# Mutating a nanobody against a spider Scm-like protein

The target is scm-like with four MBT domains protein 1 isoform X1, from *Stegodyphus dumicola*.

Target sequence: MELCFSAKVNDLFKVTTVIKEISHLESNPLDWSVEEVVKYLQKTDCAPLAPLLKDQEIDGQALLMLNIANVQEYLHLKPEPAKKFCCLIKSLKIEFFTHFTV

Starting nanobody, numbered sequentially along the chain: QVQLQESGGGLVQAGGSLRLSCAASGRTFSNYAMGWFRQAPGKEREFVAAIDEDDTISYDADSVKGRFAISRDNAKNTVYLQMNSLKPEDTAVYYCAALILSLKGGEVTPTIYWGQGTQVTVSS

Co-folded model of the target and the binder:
Amino acid sequence: MELCFSAKVNDLFKVTTVIKEISHLESNPLDWSVEEVVKYLQKTDCAPLAPLLKDQEIDGQALLMLNIANVQEYLHLKPEPAKKFCCLIKSLKIEFFTHFTV
Amino acid sequence: QVQLQESGGGLVQAGGSLRLSCAASGRTFSNYAMGWFRQAPGKEREFVAAIDEDDTISYDADSVKGRFAISRDNAKNTVYLQMNSLKPEDTAVYYCAALILSLKGGEVTPTIYWGQGTQVTVSS
């Protein structure tokens, strides 16, 4: 999850250089069911969150609208799991942008 | 309404560098994923690079990886594409694009805004 810790332009601290790889999406994440969201998470470092997302019935539309504030407030995640999950959501949004909006 | 204005294109020799800029106006910039796409003559428009709303995640196409870098300055509502080690194959019109996800009638609706494009020509 290198990009989740990447420095902003003015940041003096250099984050570990692991390059975020965007996997090719097989389908439009806005159309994903709760089960499809769960299956997607199980392939990532966020797999431990899959039962929580199932319990909260998070589908693809809800997933793409999550941000750090609502993840912490409604899902009660500690800061590090919340950051990791939000990085996953942001990378999914970018992959959507690159593959399904052209 | 969002308006995007590209600048910084031009003619450059192979191996050279250019920096493209895209200024966004109309809505708060922090709600946009931003990207660069390009279209060479006779080809379909292709993805070049994209960056998320708060500059934490970016992605480059394989063809430009290691040579191009996208960045953004949210205070100036501007996204940049630094293009290094340019090749004749990079010759194209470069388009800035913005993605907004919004709720309409309880459904998430994506909207894409495009700039007019800026020509980049790389001579051998």

All structures and binding effects described here are computed, with none measured by experiment.

## 1. p.Asp54Arg and p.Ile57Leu

In the binder's CDR2, Asp54 forms a salt bridge with target Lys90, while Ile57 rests against target Cys4, Cys87, Lys90 and Ser91. The mutant is predicted to bind far more weakly and is dropped. It cannot be placed reliably on the target. Repulsion between arginine and Lys90 is plausible, though leucine's different branching may also matter.

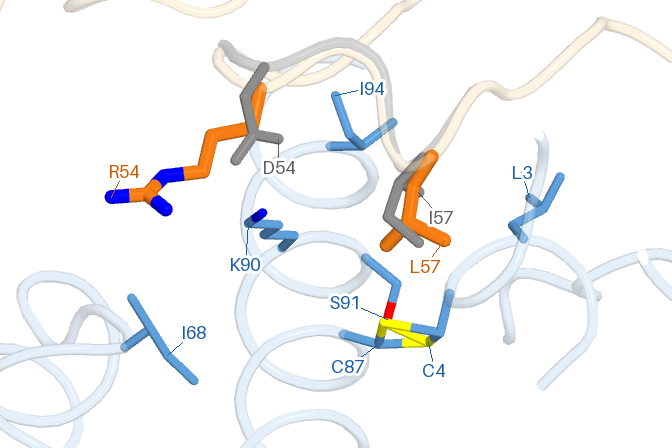
p.Ile57Leu and p.Asp54Arg overlaid on the parent's pose near target Cys87 and Lys90, with old side chains gray, new ones orange and target residues blue. In every panel, a dashed line is a polar contact in that particular model; the description keeps to bonds found in a majority of the models.

## 2. p.Glu107Ile and p.Val108Met

In CDR3, Glu107 grazes target Gln61. Val108 sits against target Leu30, Gln61 and Met65, with a backbone hydrogen bond to Gln61. These mutations are expected to reduce affinity sharply, so the parent stays. No trustworthy pose emerges, but methionine may be too long for the valine site.

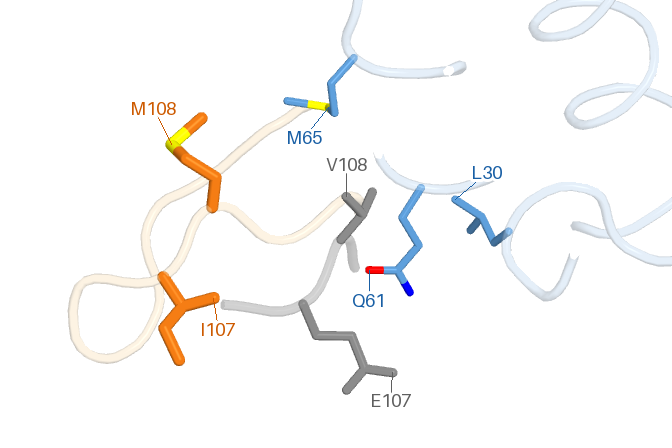
p.Val108Met and p.Glu107Ile overlaid on the parent's pose beside target Leu30, Gln61 and Met65.

## 3. p.Asp52Ala and p.Asp55Asn

Two CDR2 acids are replaced: Asp52, which lies against target Lys90 and pairs with its charge, and Asp55, which has no lasting contact. This mutant is predicted to bind more tightly and becomes the parent.

Ala52 still touches Lys90 without the salt bridge, and binder Ile57 takes over from Ala50 against target Ile94. Thinning a crowded run of acids may ease repulsion within the loop or the cost of burying charge, though neither mutation can be credited alone.

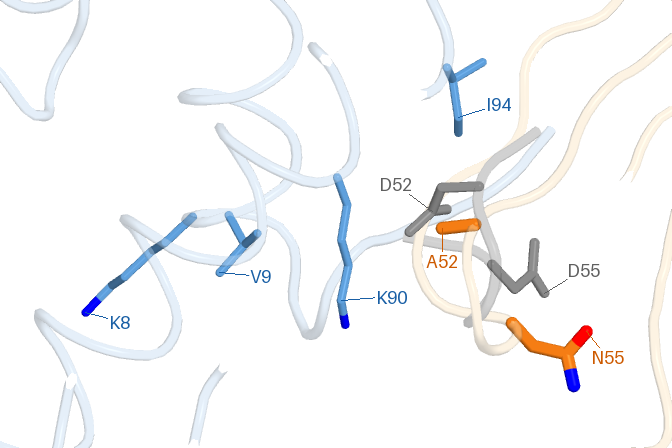
p.Asp52Ala and p.Asp55Asn with target Lys90 and Ile94.

## 4. p.Met34Phe and p.Leu101Met

Met34 in CDR1 brushes target Phe97, and Leu101 in CDR3 contacts target Leu64 and Lys93. Predicted binding is essentially unchanged, and the parent is kept. Phe34 remains marginal, while Met101 moves to target Phe96, perhaps an even exchange of nonpolar contacts.

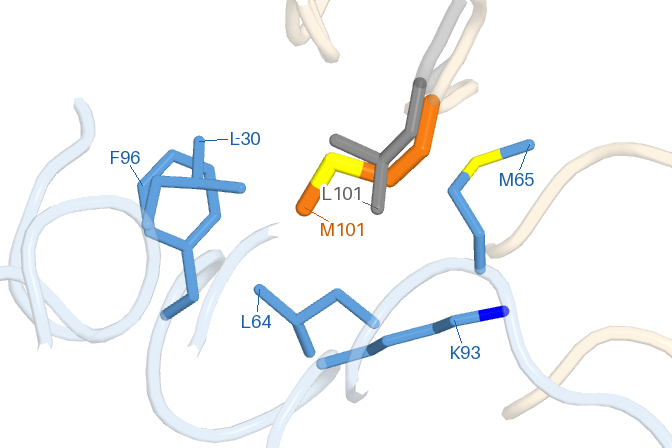
p.Leu101Met among target Leu64, Lys93 and Phe96.

## 5. p.Asn55Ser, p.Thr56Ala and p.Ile57Asn

Within CDR2, Asn55 has no regular partner, Thr56 hydrogen-bonds to target Lys90, and Ile57 covers target Cys4, Cys87, Lys90 and Ile94. The mutant is predicted to bind worse and is set aside. Ser55 stays free, Ala56 loses the hydrogen bond, and Asn57 retains only Cys4. A looser hold around Lys90 is the likely cost.

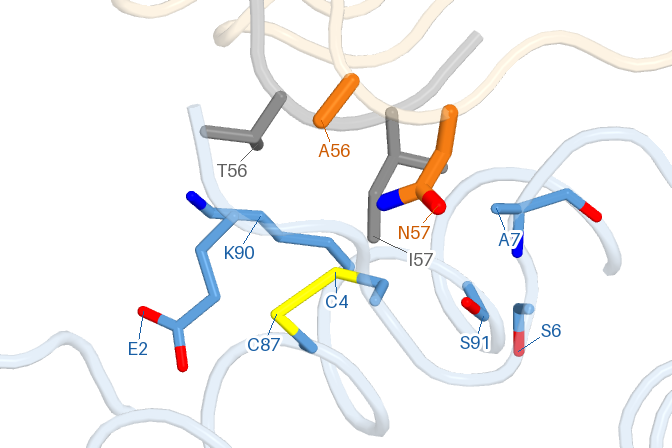
p.Ile57Asn and p.Thr56Ala near target Cys4, Cys87 and Lys90.

## 6. p.Ser58Lys, p.Tyr59Lys and p.Leu99Met

In CDR2, Ser58 makes no persistent contact, whereas Tyr59 lies against target Phe13, Ile94 and Glu95 and hydrogen-bonds to Glu95. Leu99 in CDR3 meets target Phe96 and Phe97. Together the mutations are expected to enhance affinity greatly, and all are carried forward.

Lys59 keeps the contacts with Ile94 and Glu95, adding a salt bridge to Glu95 and hydrogen bonds to target Thr98 and His99. Lysine probably suits this spot because its carbon chain covers the helix while its charged tip reaches polar partners. Lys58 finds no partner and Met99 retains Phe97, but their contributions cannot be separated from that of Lys59.

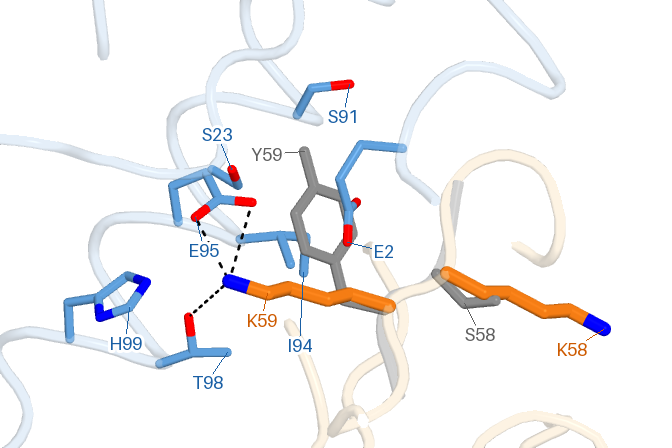
p.Tyr59Lys and p.Ser58Lys with target Ile94, Glu95, Thr98 and His99.

## 7. p.Glu53Gly and p.Lys59Arg

Both CDR2 residues form salt bridges, Glu53 to target Lys93 and Lys59 to target Glu95. The mutant is predicted to bind more weakly, leaving the parent in place. Gly53 loses its bridge. Arg59 keeps Ile94 and Glu95 but gives up the hydrogen bonds to target Thr98 and His99. Either loss could be responsible.

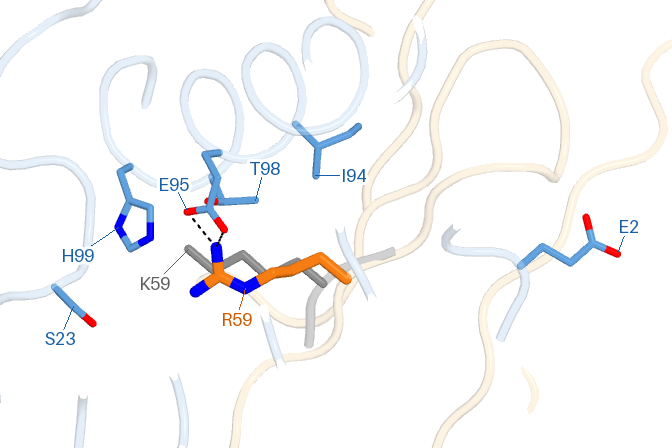
p.Lys59Arg beside target Glu95, Thr98 and His99.

## 8. p.Ile57Val and p.Lys58Ala

In the parent's CDR2, Ile57 now contacts target Lys90 and Ser91, and Lys58 has no settled partner. With both shortened, the mutant is predicted to bind better and becomes the new parent.

Val57 adds target Cys87, while Ala58 remains uninvolved. Elsewhere, binder Pro110 gains target Thr101 and binder Ala97 loses target Phe97. Valine may seat more neatly on the helix, although removing the lysine could also help.

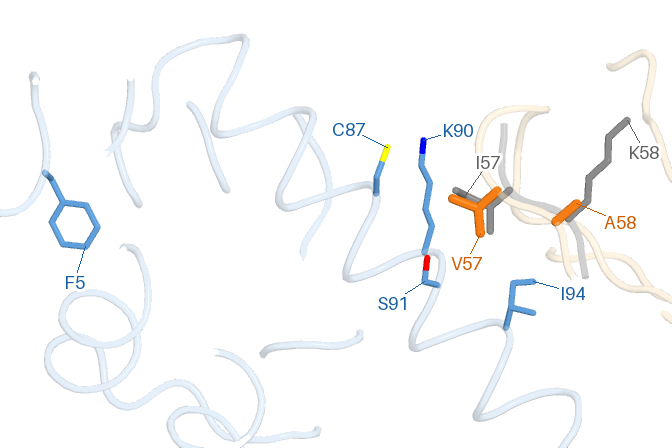
p.Ile57Val and p.Lys58Ala near target Cys87, Lys90 and Ser91.

## 9. p.Thr56Gly, p.Met99Gly and p.Val108Pro

Thr56 in CDR2 hydrogen-bonds to target Lys90. In CDR3, Met99 leans on target Phe97, and Val108 on target Leu30, Gln61 and Met65. The combination is expected to reduce affinity and is discarded.

The binder shifts, Gly56 loses the Lys90 bond, and Gly99 scarcely reaches Phe97. Pro108 loses Leu30 and the backbone bond to Gln61, consistent with proline lacking an amide hydrogen. The penalty is probably shared among these sites.

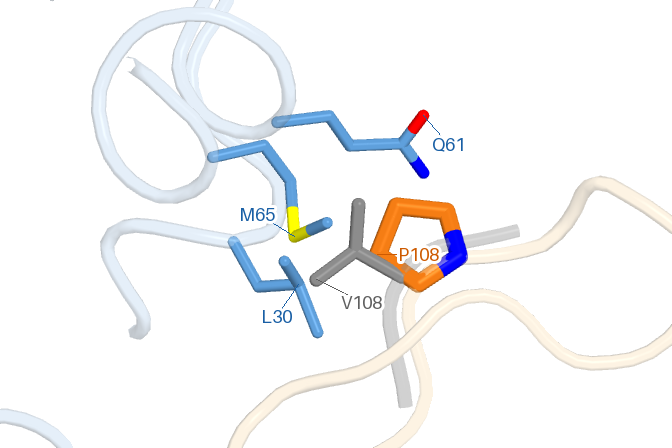
p.Val108Pro with target Leu30, Gln61 and Met65, the parent overlaid on the new pose.

## 10. p.Asp54Trp, p.Val57Gln and p.Lys59Ser

These CDR2 residues follow one target helix: Asp54 pairs with its Lys90, Val57 touches its Cys87, Lys90 and Ser91, and Lys59 engages its Ile94, Glu95 and Thr98. The mutant is predicted to bind much worse, and the parent stands. All the replacements make only glancing contacts, so lost salt bridges and looser packing probably explain the drop.

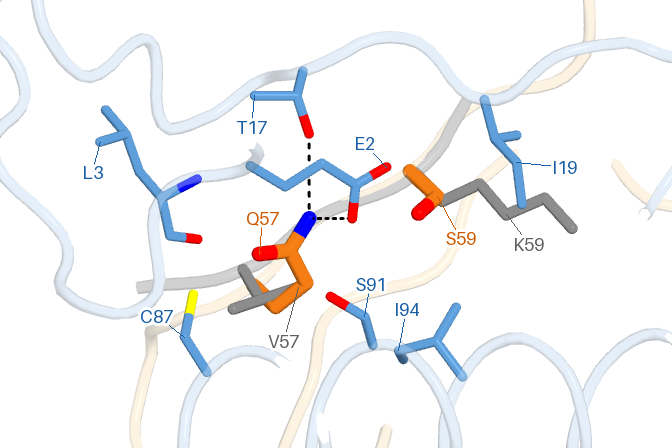
p.Val57Gln and p.Lys59Ser near target Cys87, Ser91 and Ile94, the parent overlaid on the new pose.

## 11. p.Ala50Val and p.Ala52Phe

Both CDR2 alanines sit against target Ile94, and Ala52 also meets target Lys90. Enlarging them is expected to reduce affinity severely, so neither change is kept.

Val50 retains Ile94 and Phe52 reaches target Lys90 and Lys93, but the binder moves. Its Ala33 and Phe37 leave target Phe97, and its Glu53 loses Lys93. The extra bulk seems to lever the surfaces out of register.

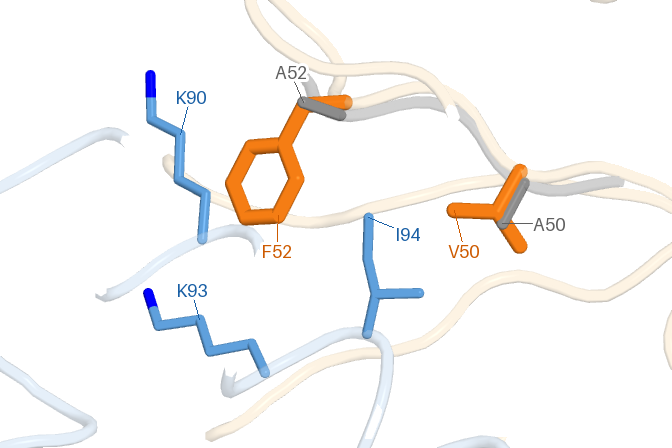
p.Ala52Phe and p.Ala50Val with target Lys90, Lys93 and Ile94, the parent overlaid on the new pose.

## 12. p.Thr56Gly and p.Val108Glu

Thr56 links CDR2 to target Lys90, and Val108 holds CDR3 against target Leu30, Gln61 and Met65. This mutant is predicted to bind far more weakly and is dropped. Gly56 loses its hydrogen bond. Glu108 keeps Leu30, Met65 and the backbone bond to Gln61, but a carboxylate is probably costly beside those nonpolar side chains.

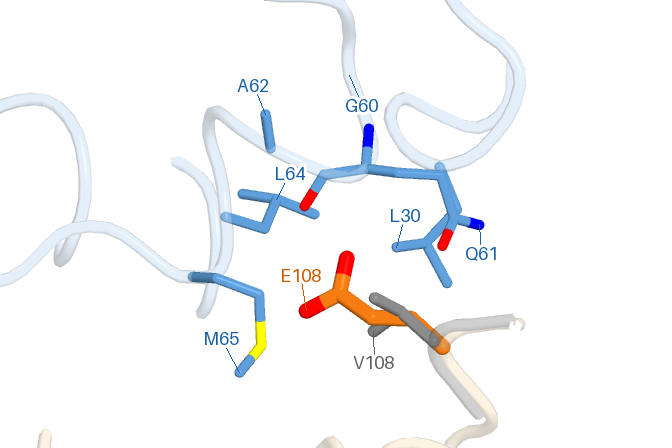
p.Val108Glu among target Leu30, Gln61 and Met65, the parent overlaid on the new pose.

## 13. p.Gly35Lys and p.Val108Trp

Gly35 in CDR1 only skims target Phe97, while Val108 in CDR3 occupies the target's Leu30, Gln61 and Met65 patch. The mutant is predicted to bind much worse than the parent, which stays.

Lys35 makes only faint contacts, and Trp108 keeps Met65 and the backbone bond but loses Leu30. The pose changes, taking framework Phe37 off target Phe97 and Val102. Either large side chain may be hard to accommodate.

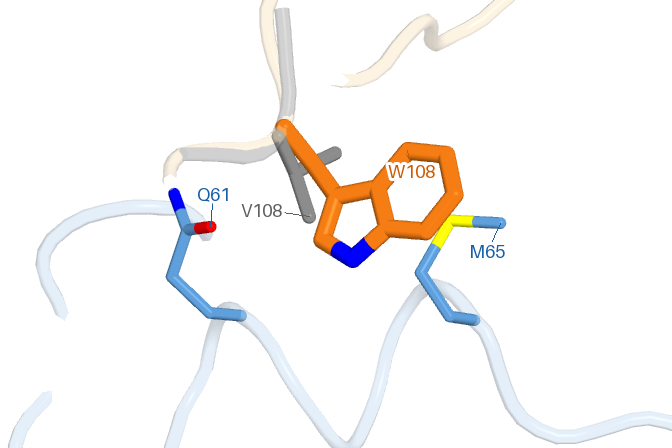
p.Val108Trp beside target Gln61 and Met65, the parent overlaid on the new pose.

## 14. p.Val57Ser and p.Leu101Pro

Val57 in CDR2 contacts target Cys87, Lys90 and Ser91, and Leu101 in CDR3 spans target Leu64, Lys93 and Phe96. These mutations are expected to reduce affinity greatly and are not retained. In a displaced pose, Ser57 keeps only Lys90 and Pro101 meets target Met65 instead. Both offer less nonpolar surface, which probably matters, and proline may also distort the loop.

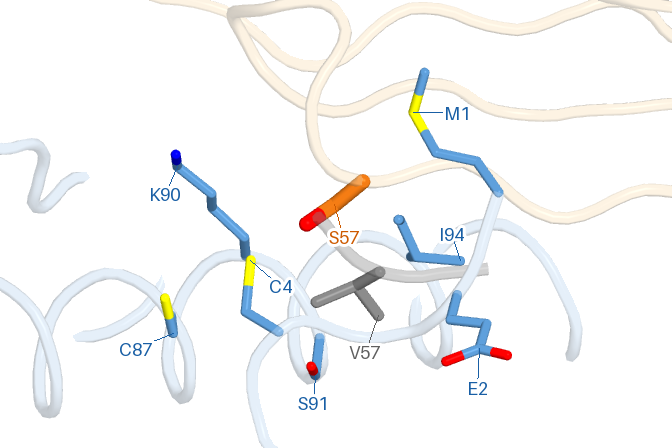
p.Val57Ser near target Cys87, Lys90 and Ser91.

## 15. p.Asn31Leu and p.Glu53Asp

Asn31 in CDR1 has no consistent contact, and Glu53 in CDR2 pairs with target Lys93. The mutant is predicted to bind about as well as the parent, which is retained. Leu31 stays unengaged, while Asp53 pairs with target Lys90, suggesting that either lysine can serve an acid here.

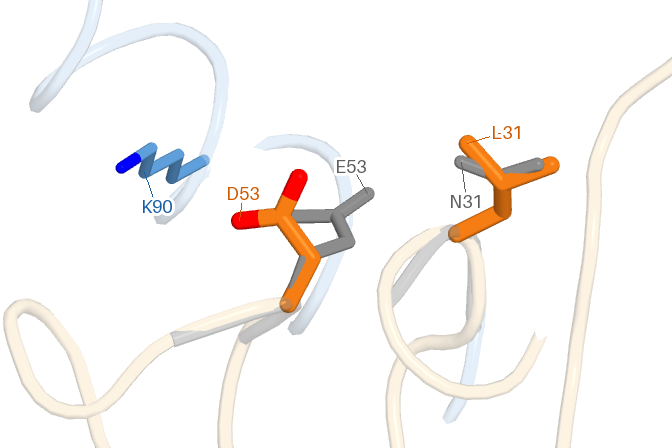
p.Glu53Asp and p.Asn31Leu with target Lys90, the parent overlaid on the new pose.

## 16. p.Val108Trp and p.Ile112Asn

In CDR3, Val108 contacts target Leu30, Gln61 and Met65, and Ile112 rests on target Phe97 and Thr101. The mutant is predicted to bind far more weakly and is set aside.

Trp108 again loses Leu30. Asn112 keeps Thr101 and hydrogen-bonds to the backbone of target Phe100, but leaves Phe97. As the binder shifts, its Leu101 comes off target Leu64 and Lys93. The new bond apparently cannot repay the lost packing.

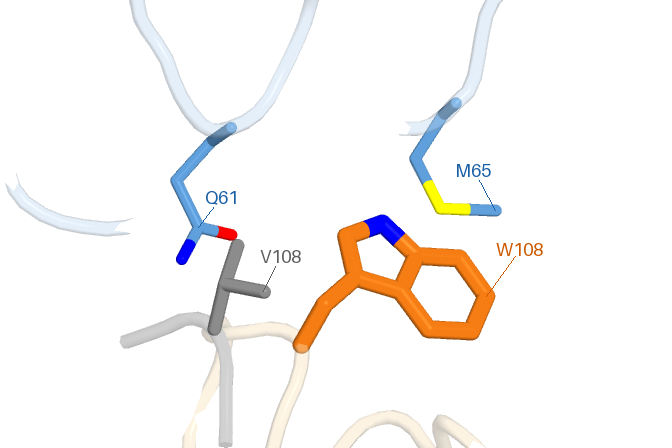
p.Val108Trp with target Gln61 and Met65, the parent overlaid on the new pose.

## What the predictions favor

The best design is mutant 8, predicted to bind far more tightly than the starting nanobody. It carries p.Asp52Ala, p.Asp55Asn, p.Ile57Val, p.Ser58Ala, p.Tyr59Lys and p.Leu99Met.

Final sequence: QVQLQESGGGLVQAGGSLRLSCAASGRTFSNYAMGWFRQAPGKEREFVAAIAEDNTVAKDADSVKGRFAISRDNAKNTVYLQMNSLKPEDTAVYYCAAMILSLKGGEVTPTIYWGQGTQVTVSS

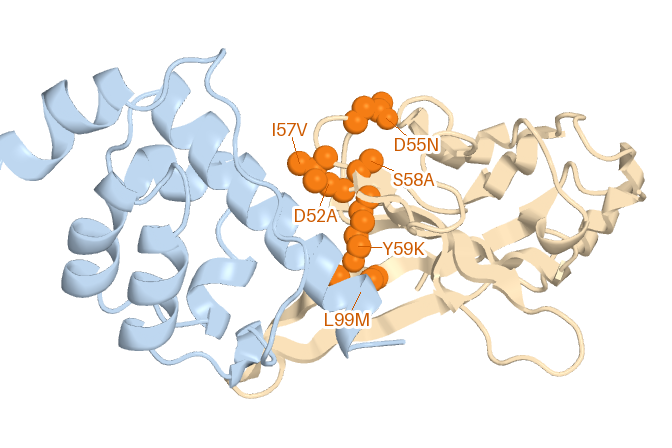
The whole final complex, with the target pale blue, the binder pale orange and side chains that differ from the start as orange spheres.

Because every mutant combines changes, the preferences at single positions are inferences. Along the target helix bearing Lys90, the predictions favor a compact CDR2 with well-placed charges. That means alanines at binder positions 50 and 52 against target Ile94, valine at 57, acids at 53 and 54 for the target lysines, and threonine at 56 to hydrogen-bond with Lys90. Lysine at binder position 59 complements target Glu95 and Thr98.

Elsewhere they favor nonpolar side chains. Binder Ala33, Phe37, Met99 and Ile112 surround target Phe97, binder Leu101 spans target Leu64, Lys93 and Phe96, and binder Val108 fits target Leu30 and Met65 while keeping its backbone bond to Gln61.

The predictions argue against added bulk at binder positions 35, 50 and 52, polar residues at 57 and 112, proline at 101, and stripping away the partners of the target's lysines. Valine is the safest choice at 108, where every mutant bearing a larger, charged or proline residue is predicted to bind worse.